Designing a minibinder for a Rieske domain

The target is a Rieske 2Fe-2S domain-containing protein from Actinomycetota, possibly a single domain of it.

Target sequence: MAQKHASVDASADVKWVAATTLDELWEGEILDVEVEGEPVLLAHLPGGELHAYQGICPHQEILLADGDWNEDRGVLLCAGHNWEFDLRKGAGINPTGCLYRYPVRAEGDSVQVGIPQDGGRHYNRWPAT

Starting binder sequence: SNFVEELLKEAEELAEKYPDEFGGKKLKKYLDKYKEIKEKYDEVEAKADEGDEELEIELIMLENQLYATEMNIYRIVKKIKKKLAAAAASASN

The two are predicted to dock like this:
């Protein structure tokens, strides 16, 4: 079976929570937030895309936001083991893997994250090999 | 290094001067991250004996985190300076 990105279905039951503002999350920037106890990595990419991912490196208790962010490449280098993540695609480049994606939206200046109400845990994952 | 010391000094001054504008709040957040990581580094370094592989690995990881945070501070400082320059140009027109 083809691997899917870990994400919440848009029709799923989610709780929308204000996480930050566009005044704090500039275009071209990332930001770590805690939303309803979930560590979330926010990315406001060049061109205006907003993305929200599970904020913890897959194999270490290190915030992804503490990594080296290269705005021009759209790539985040994790500080733990220098693994690369493409924040436009929500995917590991080397090694490959999937970032868990939360729904995210802007309502005026407010950046809101959709937290799934399924009682599950939401982790960034590597593909099975 | 002298570059990092000068960068952190400038960053502290900008965050203090502009705590609620031009991105000073964001800069403060990253300065606080740096201080927290540095404190952890110093604690582990003080406990590390030569040959303690687990602590030596932890120091390497903390060094990577310090480096990444320094680069993020540098990026943010550059963006704040651009905002300040833009504000100054608008005020003189």

All structures and outcomes here are computed, with each effect judged by comparing predicted interfaces rather than by measurement.

What does p.Lys79Leu do? Lys79, on the binder's third helix, rests against the target's Trp26 and Glu29 and forms salt bridges with its Glu29 and Glu71. Predicted affinity decreases sharply. The mutant cannot be placed reliably on the target, so its contacts are unknown, but leucine probably lacks the reach and charge this acidic patch calls for.

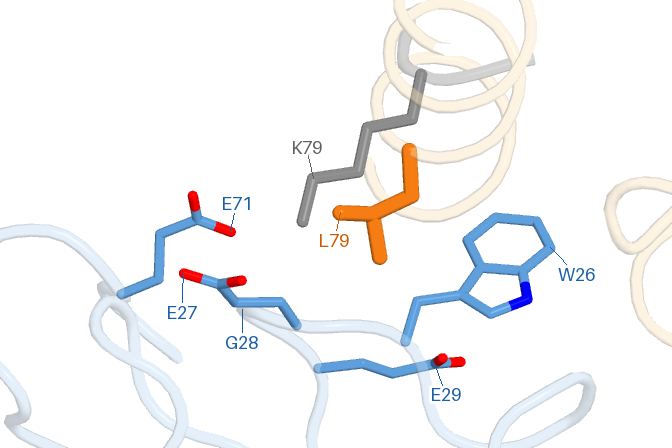
The binder's p.Lys79Leu swap beside target Trp26, Glu29 and Glu71, with the old side chain gray, the new one orange and target residues blue. These views use one predicted model apiece and draw its polar contacts as dashes; the description keeps to bonds found in a majority of the models.

What about p.Lys25Glu, on the second helix, where the lysine pairs with the target's Glu24? This swap is predicted to weaken binding. No dependable pose emerges, though one acid facing another suggests repulsion.

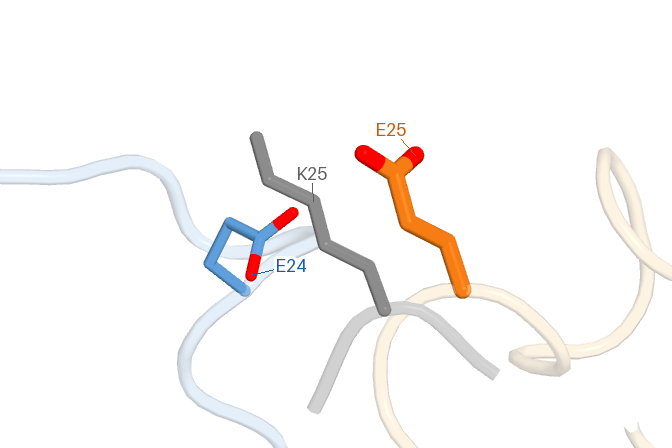
The p.Lys25Glu swap beside target Glu24.

How does p.Lys79Arg fare, replacing the lysine that meets target Trp26, Glu29 and Glu71? Predicted affinity decreases, and the docking is uncertain. The charge is preserved, so perhaps arginine's broad, flat tip fits less well in this setting.

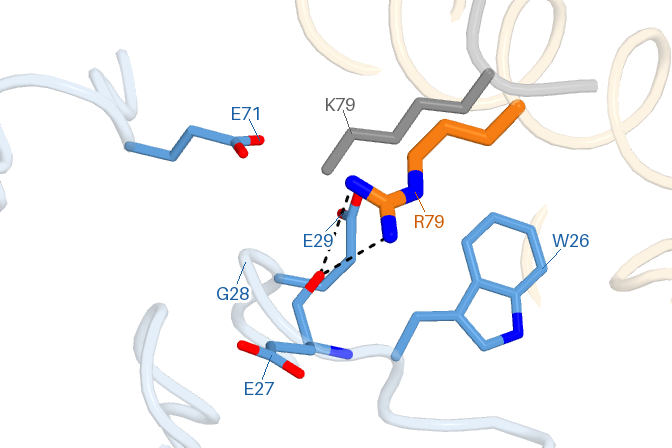
The p.Lys79Arg swap near target Trp26, Glu29 and Glu71.

What happens with p.Lys33Glu/p.Lys79Leu? Lys33, on the second helix, forms salt bridges with target Asp32 and Asp66, while Lys79 has its partners around Trp26. The pair is predicted to weaken binding greatly and leaves no trustworthy pose. An acid facing aspartates looks unfavorable, but the leucine alone already caused a large drop, so the glutamate's share is unknown.

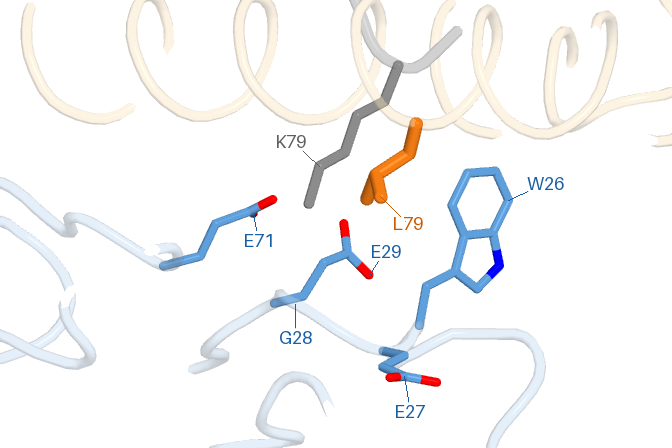
The p.Lys79Leu swap of this mutant near target Trp26, Glu29 and Glu71.

And p.Tyr30Phe/p.Ala68Arg? The binder's Tyr30, on the second helix, only grazes target Ile30 and Ala65, and its Ala68, on the third, lies against target Gly67 and Asp68. There is a large decrease in predicted affinity, with no settled placement. Arginine may be too bulky where alanine sat close, although the lost tyrosine hydroxyl could also matter.

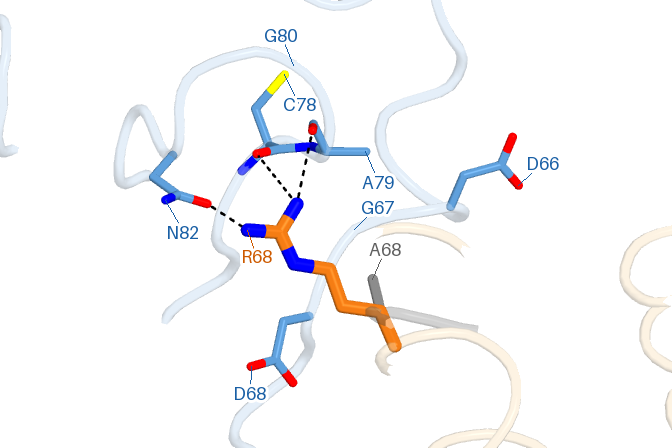
The p.Ala68Arg swap near target Gly67, Asp68 and Ala79.

Where does p.Lys25Arg/p.Ala68Pro lead, changing the partner of target Glu24 and the alanine against target Gly67 and Asp68? Together they are predicted to weaken binding severely. The complex is too uncertain to read. Proline tends to disrupt a helix, which makes it a suspect, but neither swap is tested alone.

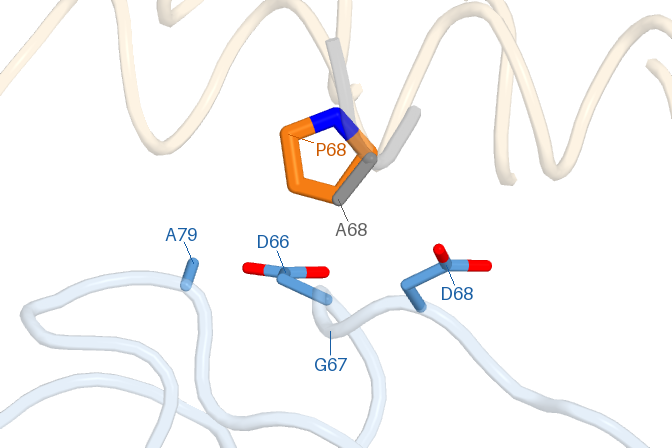
The p.Ala68Pro swap near target Gly67 and Asp68.

What of p.Asn64Asp, at a third-helix residue that just brushes target Ala79, Gly80 and Asn82? Predicted affinity decreases. The aspartate keeps only a faint touch on Ala79, while binder Lys29 comes away from target Leu31 and binder Ala68 from target Gly67. The added charge may be unwelcome so near an acidic surface.

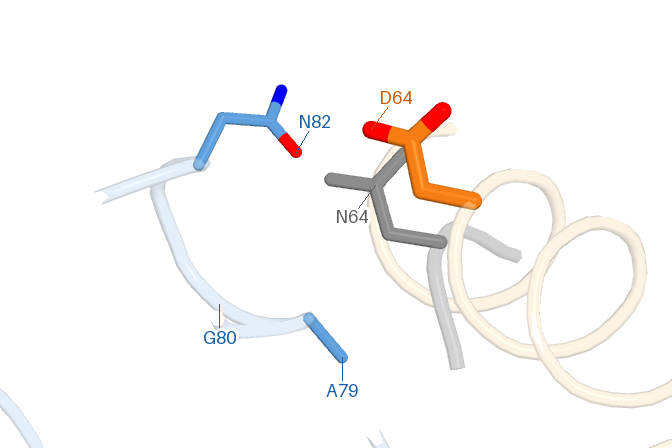
The p.Asn64Asp swap beside target Ala79, Gly80 and Asn82.

How about p.Lys29His? This second-helix lysine leans on target Leu31 and forms a salt bridge with Asp32. Predicted affinity is essentially unchanged, and the swap is not kept. Histidine hydrogen-bonds to Asp32 instead, which seems an adequate substitute.

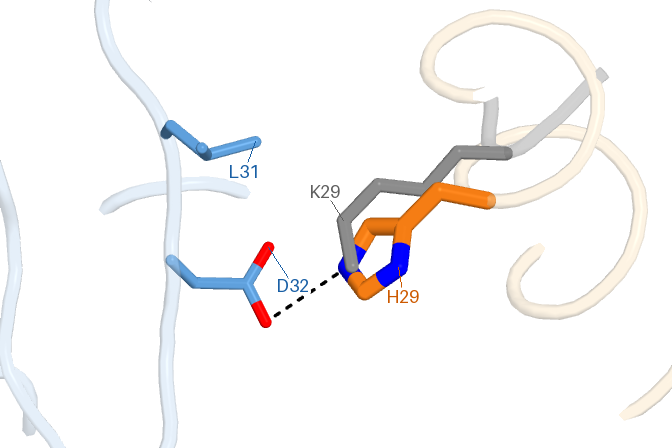
The p.Lys29His swap beside target Leu31 and Asp32.

What follows from p.Asn72Asp, where the third-helix asparagine hydrogen-bonds to the backbone of target Gly67? Binding is predicted to stay about the same, so the parent sequence stands. The aspartate finds no lasting partner, and the binder shifts. Its Lys26 moves from the backbone of target Ile30 to that of Glu24, its Lys29 leaves Leu31 and takes over the Glu24 salt bridge from Lys25, and its Asn64 settles on target Ala79. Gains and losses apparently cancel.

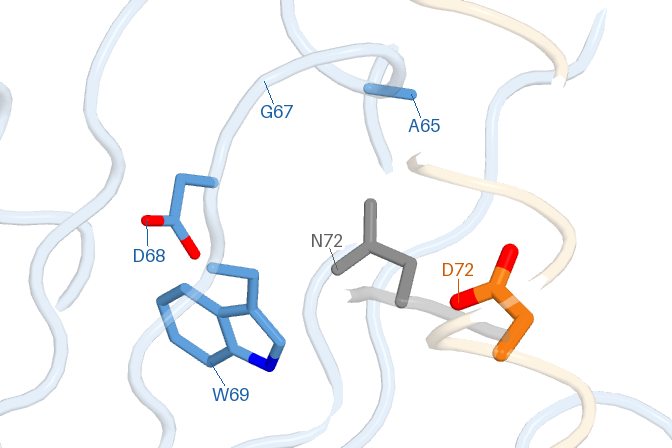
The p.Asn72Asp swap near target Gly67, Asp68 and Trp69.

What does p.Lys25Tyr make of the position that pairs with target Glu24? It is predicted to weaken binding. Tyrosine hydrogen-bonds to the backbone of target Asp23, and binder Arg75 picks up target Asp68 and Trp69, but the second helix loses contacts with target Ile30, Leu31 and Asp32. As with glutamate here, giving up a positive charge near an acidic loop may be the cost.

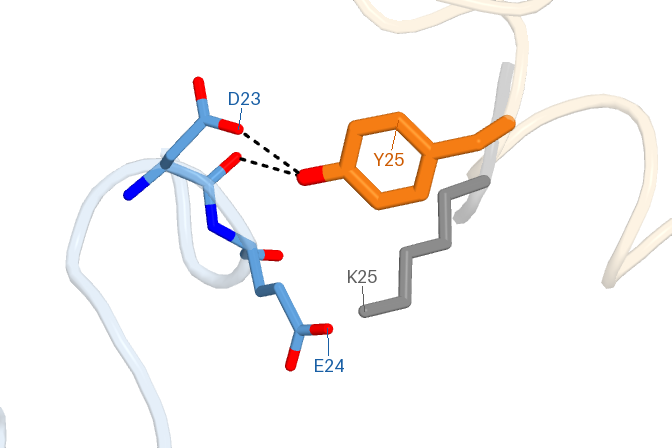
The p.Lys25Tyr swap beside target Asp23 and Glu24.

How does p.Lys83Trp turn out, late in the third helix where lysine lies against target Trp26? Predicted affinity hardly moves, and the swap is set aside. The new ring also rests on Trp26, and binder Met71 and Ile76 gain contact with target Asp68 and Trp26, respectively. Second-helix losses at target Glu24, Leu31 and Asp32 may offset that.

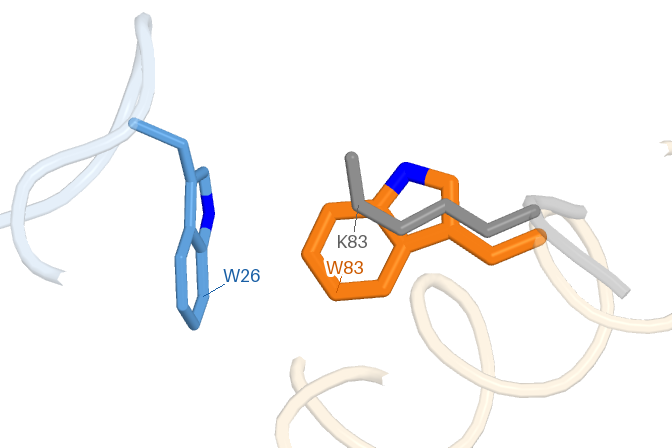
The p.Lys83Trp swap beside target Trp26.

What about p.Lys79Arg/p.Lys83Leu, replacing lysines that both touch target Trp26, the first also pairing with Glu29 and Glu71? Predicted affinity decreases, and no reliable pose is found. The arginine alone did much the same, so there is no sign that leucine compensates.

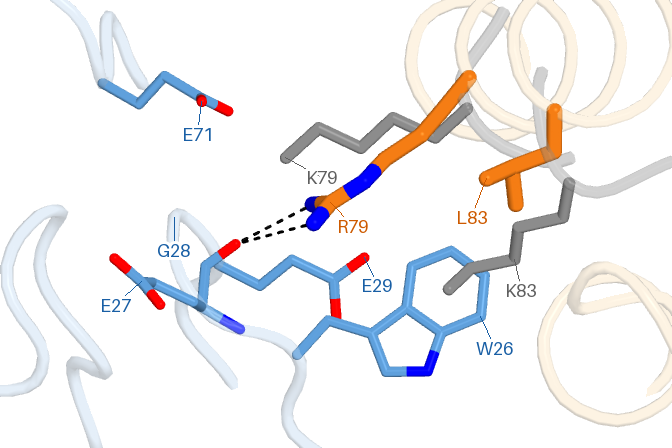
The p.Lys79Arg/p.Lys83Leu swaps near target Trp26, Glu29 and Glu71.

What does p.Gln65Ile do, at a third-helix glutamine resting on target Ala79? It is predicted to strengthen binding, and this mutant becomes the parent sequence. Isoleucine sits against both Asp66 and Ala79 of the target, and a compact nonpolar side chain plausibly fits there more snugly. The second helix also rearranges: binder Lys26 trades the backbone of target Ile30 for Glu24, and Lys29 leaves Leu31 to replace Lys25 as Glu24's salt-bridge partner. Similar changes with p.Asn72Asp brought no predicted gain, which points to the isoleucine's own packing.

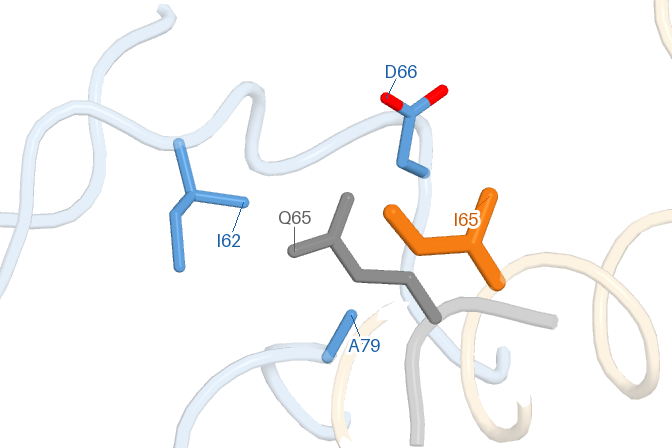
The p.Gln65Ile swap near target Ile62, Asp66 and Ala79.

How does p.Lys79Arg fare in this parent sequence, where Lys79 lies on target Trp26 and hydrogen-bonds to the backbone of Glu27? Predicted affinity increases, and the swap is carried forward. Arginine makes the same contacts, so they do not explain the gain. The lysine had already lost its salt bridges in this background, which may be why a swap that was unfavorable earlier now helps.

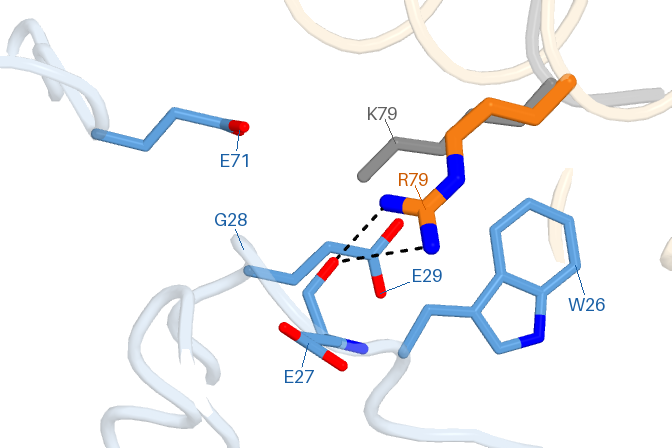
The p.Lys79Arg swap near target Trp26 and Glu27.

What comes of p.Ile60Glu/p.Asn72Lys, at third-helix positions that both lack a lasting target contact in the parent sequence? The pair is predicted to strengthen binding, and both are kept. Glu60 still has no steady partner, while Lys72 hydrogen-bonds to the backbone of target Ile30, and binder Lys26 adds a bond to the backbone of target Asp23. Lysine's reach and charge offer a plausible explanation, but the two swaps cannot be credited separately.

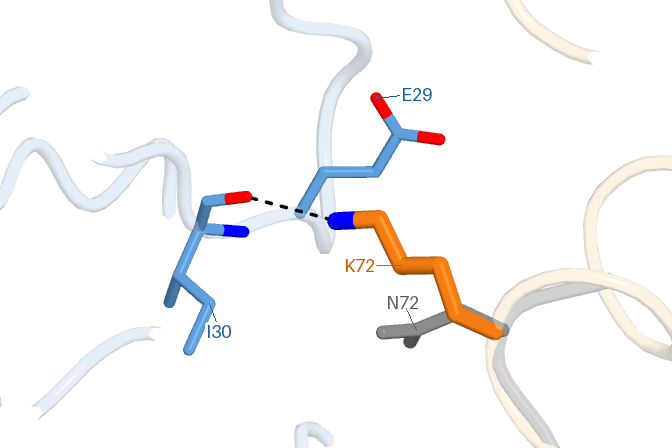
The p.Asn72Lys swap beside target Glu29 and Ile30.

And p.Lys26Arg? This second-helix lysine hydrogen-bonds to the backbone of target Asp23 and Glu24, nestles against Glu24, Trp26 and Glu29, and forms a salt bridge with Glu29. Predicted affinity decreases steeply, so the lysine stays. Arginine retains Glu29 and the Glu24 backbone bond but loses the rest. Binder Lys29 gains target Asp32, yet Lys72 moves from target Ile30 to Ala65 and Arg79 lets go of target Glu27. The site seems to suit lysine's small ammonium tip better than a wide guanidinium group.

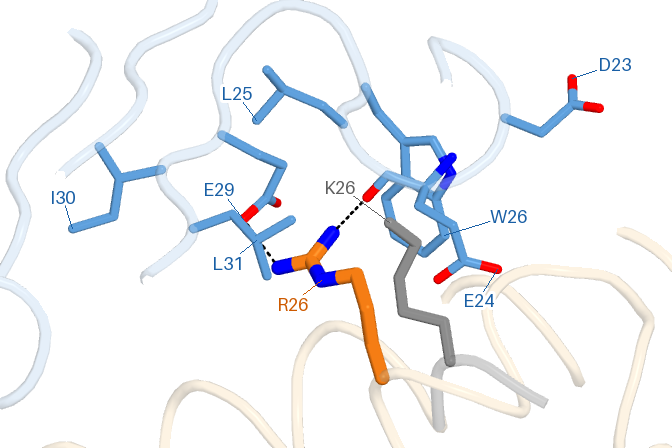
The p.Lys26Arg swap among target Asp23, Glu24, Trp26 and Glu29.

The best design overall carries p.Ile60Glu/p.Gln65Ile/p.Asn72Lys/p.Lys79Arg. It is predicted to bind far more strongly than the starting binder, with a confidently modelled interface.

Final binder sequence: SNFVEELLKEAEELAEKYPDEFGGKKLKKYLDKYKEIKEKYDEVEAKADEGDEELEIELEMLENILYATEMKIYRIVKRIKKKLAAAAASASN

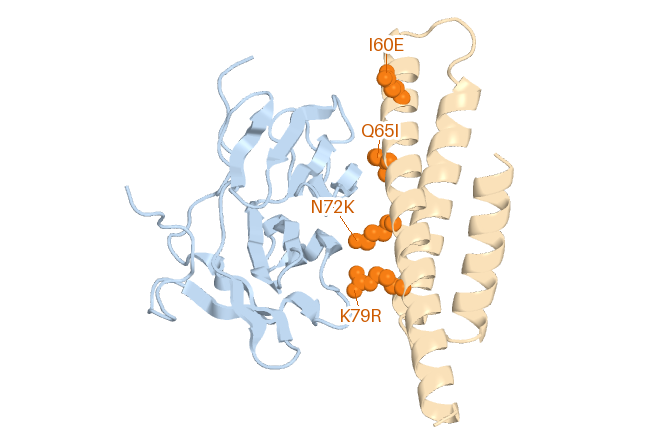
The whole final complex, with the target pale blue, the binder pale orange and side chains that differ from the start as orange spheres.

What, then, does this target want? The predictions favor long, positive side chains facing its acidic loop and neighboring strand. Binder position 26 prefers lysine, which engages target Glu29, Trp26 and the backbone of Asp23 and Glu24. Lys33 pairs with target Asp66, while Lys72, Arg75 and Arg79 reach the backbone of target Ile30, Trp69 and Glu27, respectively. Arginine at 79 is favored only once Ile65 is present.

They also favor close packing. Binder Ile76, Arg79 and Lys83 gather on target Trp26, and nonpolar Ile65 covers target Asp66 and Ala79. Nearby, neutral Asn64 bonds to the backbone of target Ala79, small Ala68 fits against target Gly67, and Met61 and Tyr67 rest on target Ile62 and Asp68. Binder positions 29 and 83 tolerate histidine and tryptophan, respectively, without predicted gain.

The predictions argue against leucine at 79, arginine at 26, glutamate or tyrosine at 25 and aspartate at 64. Arginine or proline at 68 and glutamate at 33 are also suspect, though they appear only alongside other swaps. Even a swap that preserves charge needs judging in the sequence that will carry it.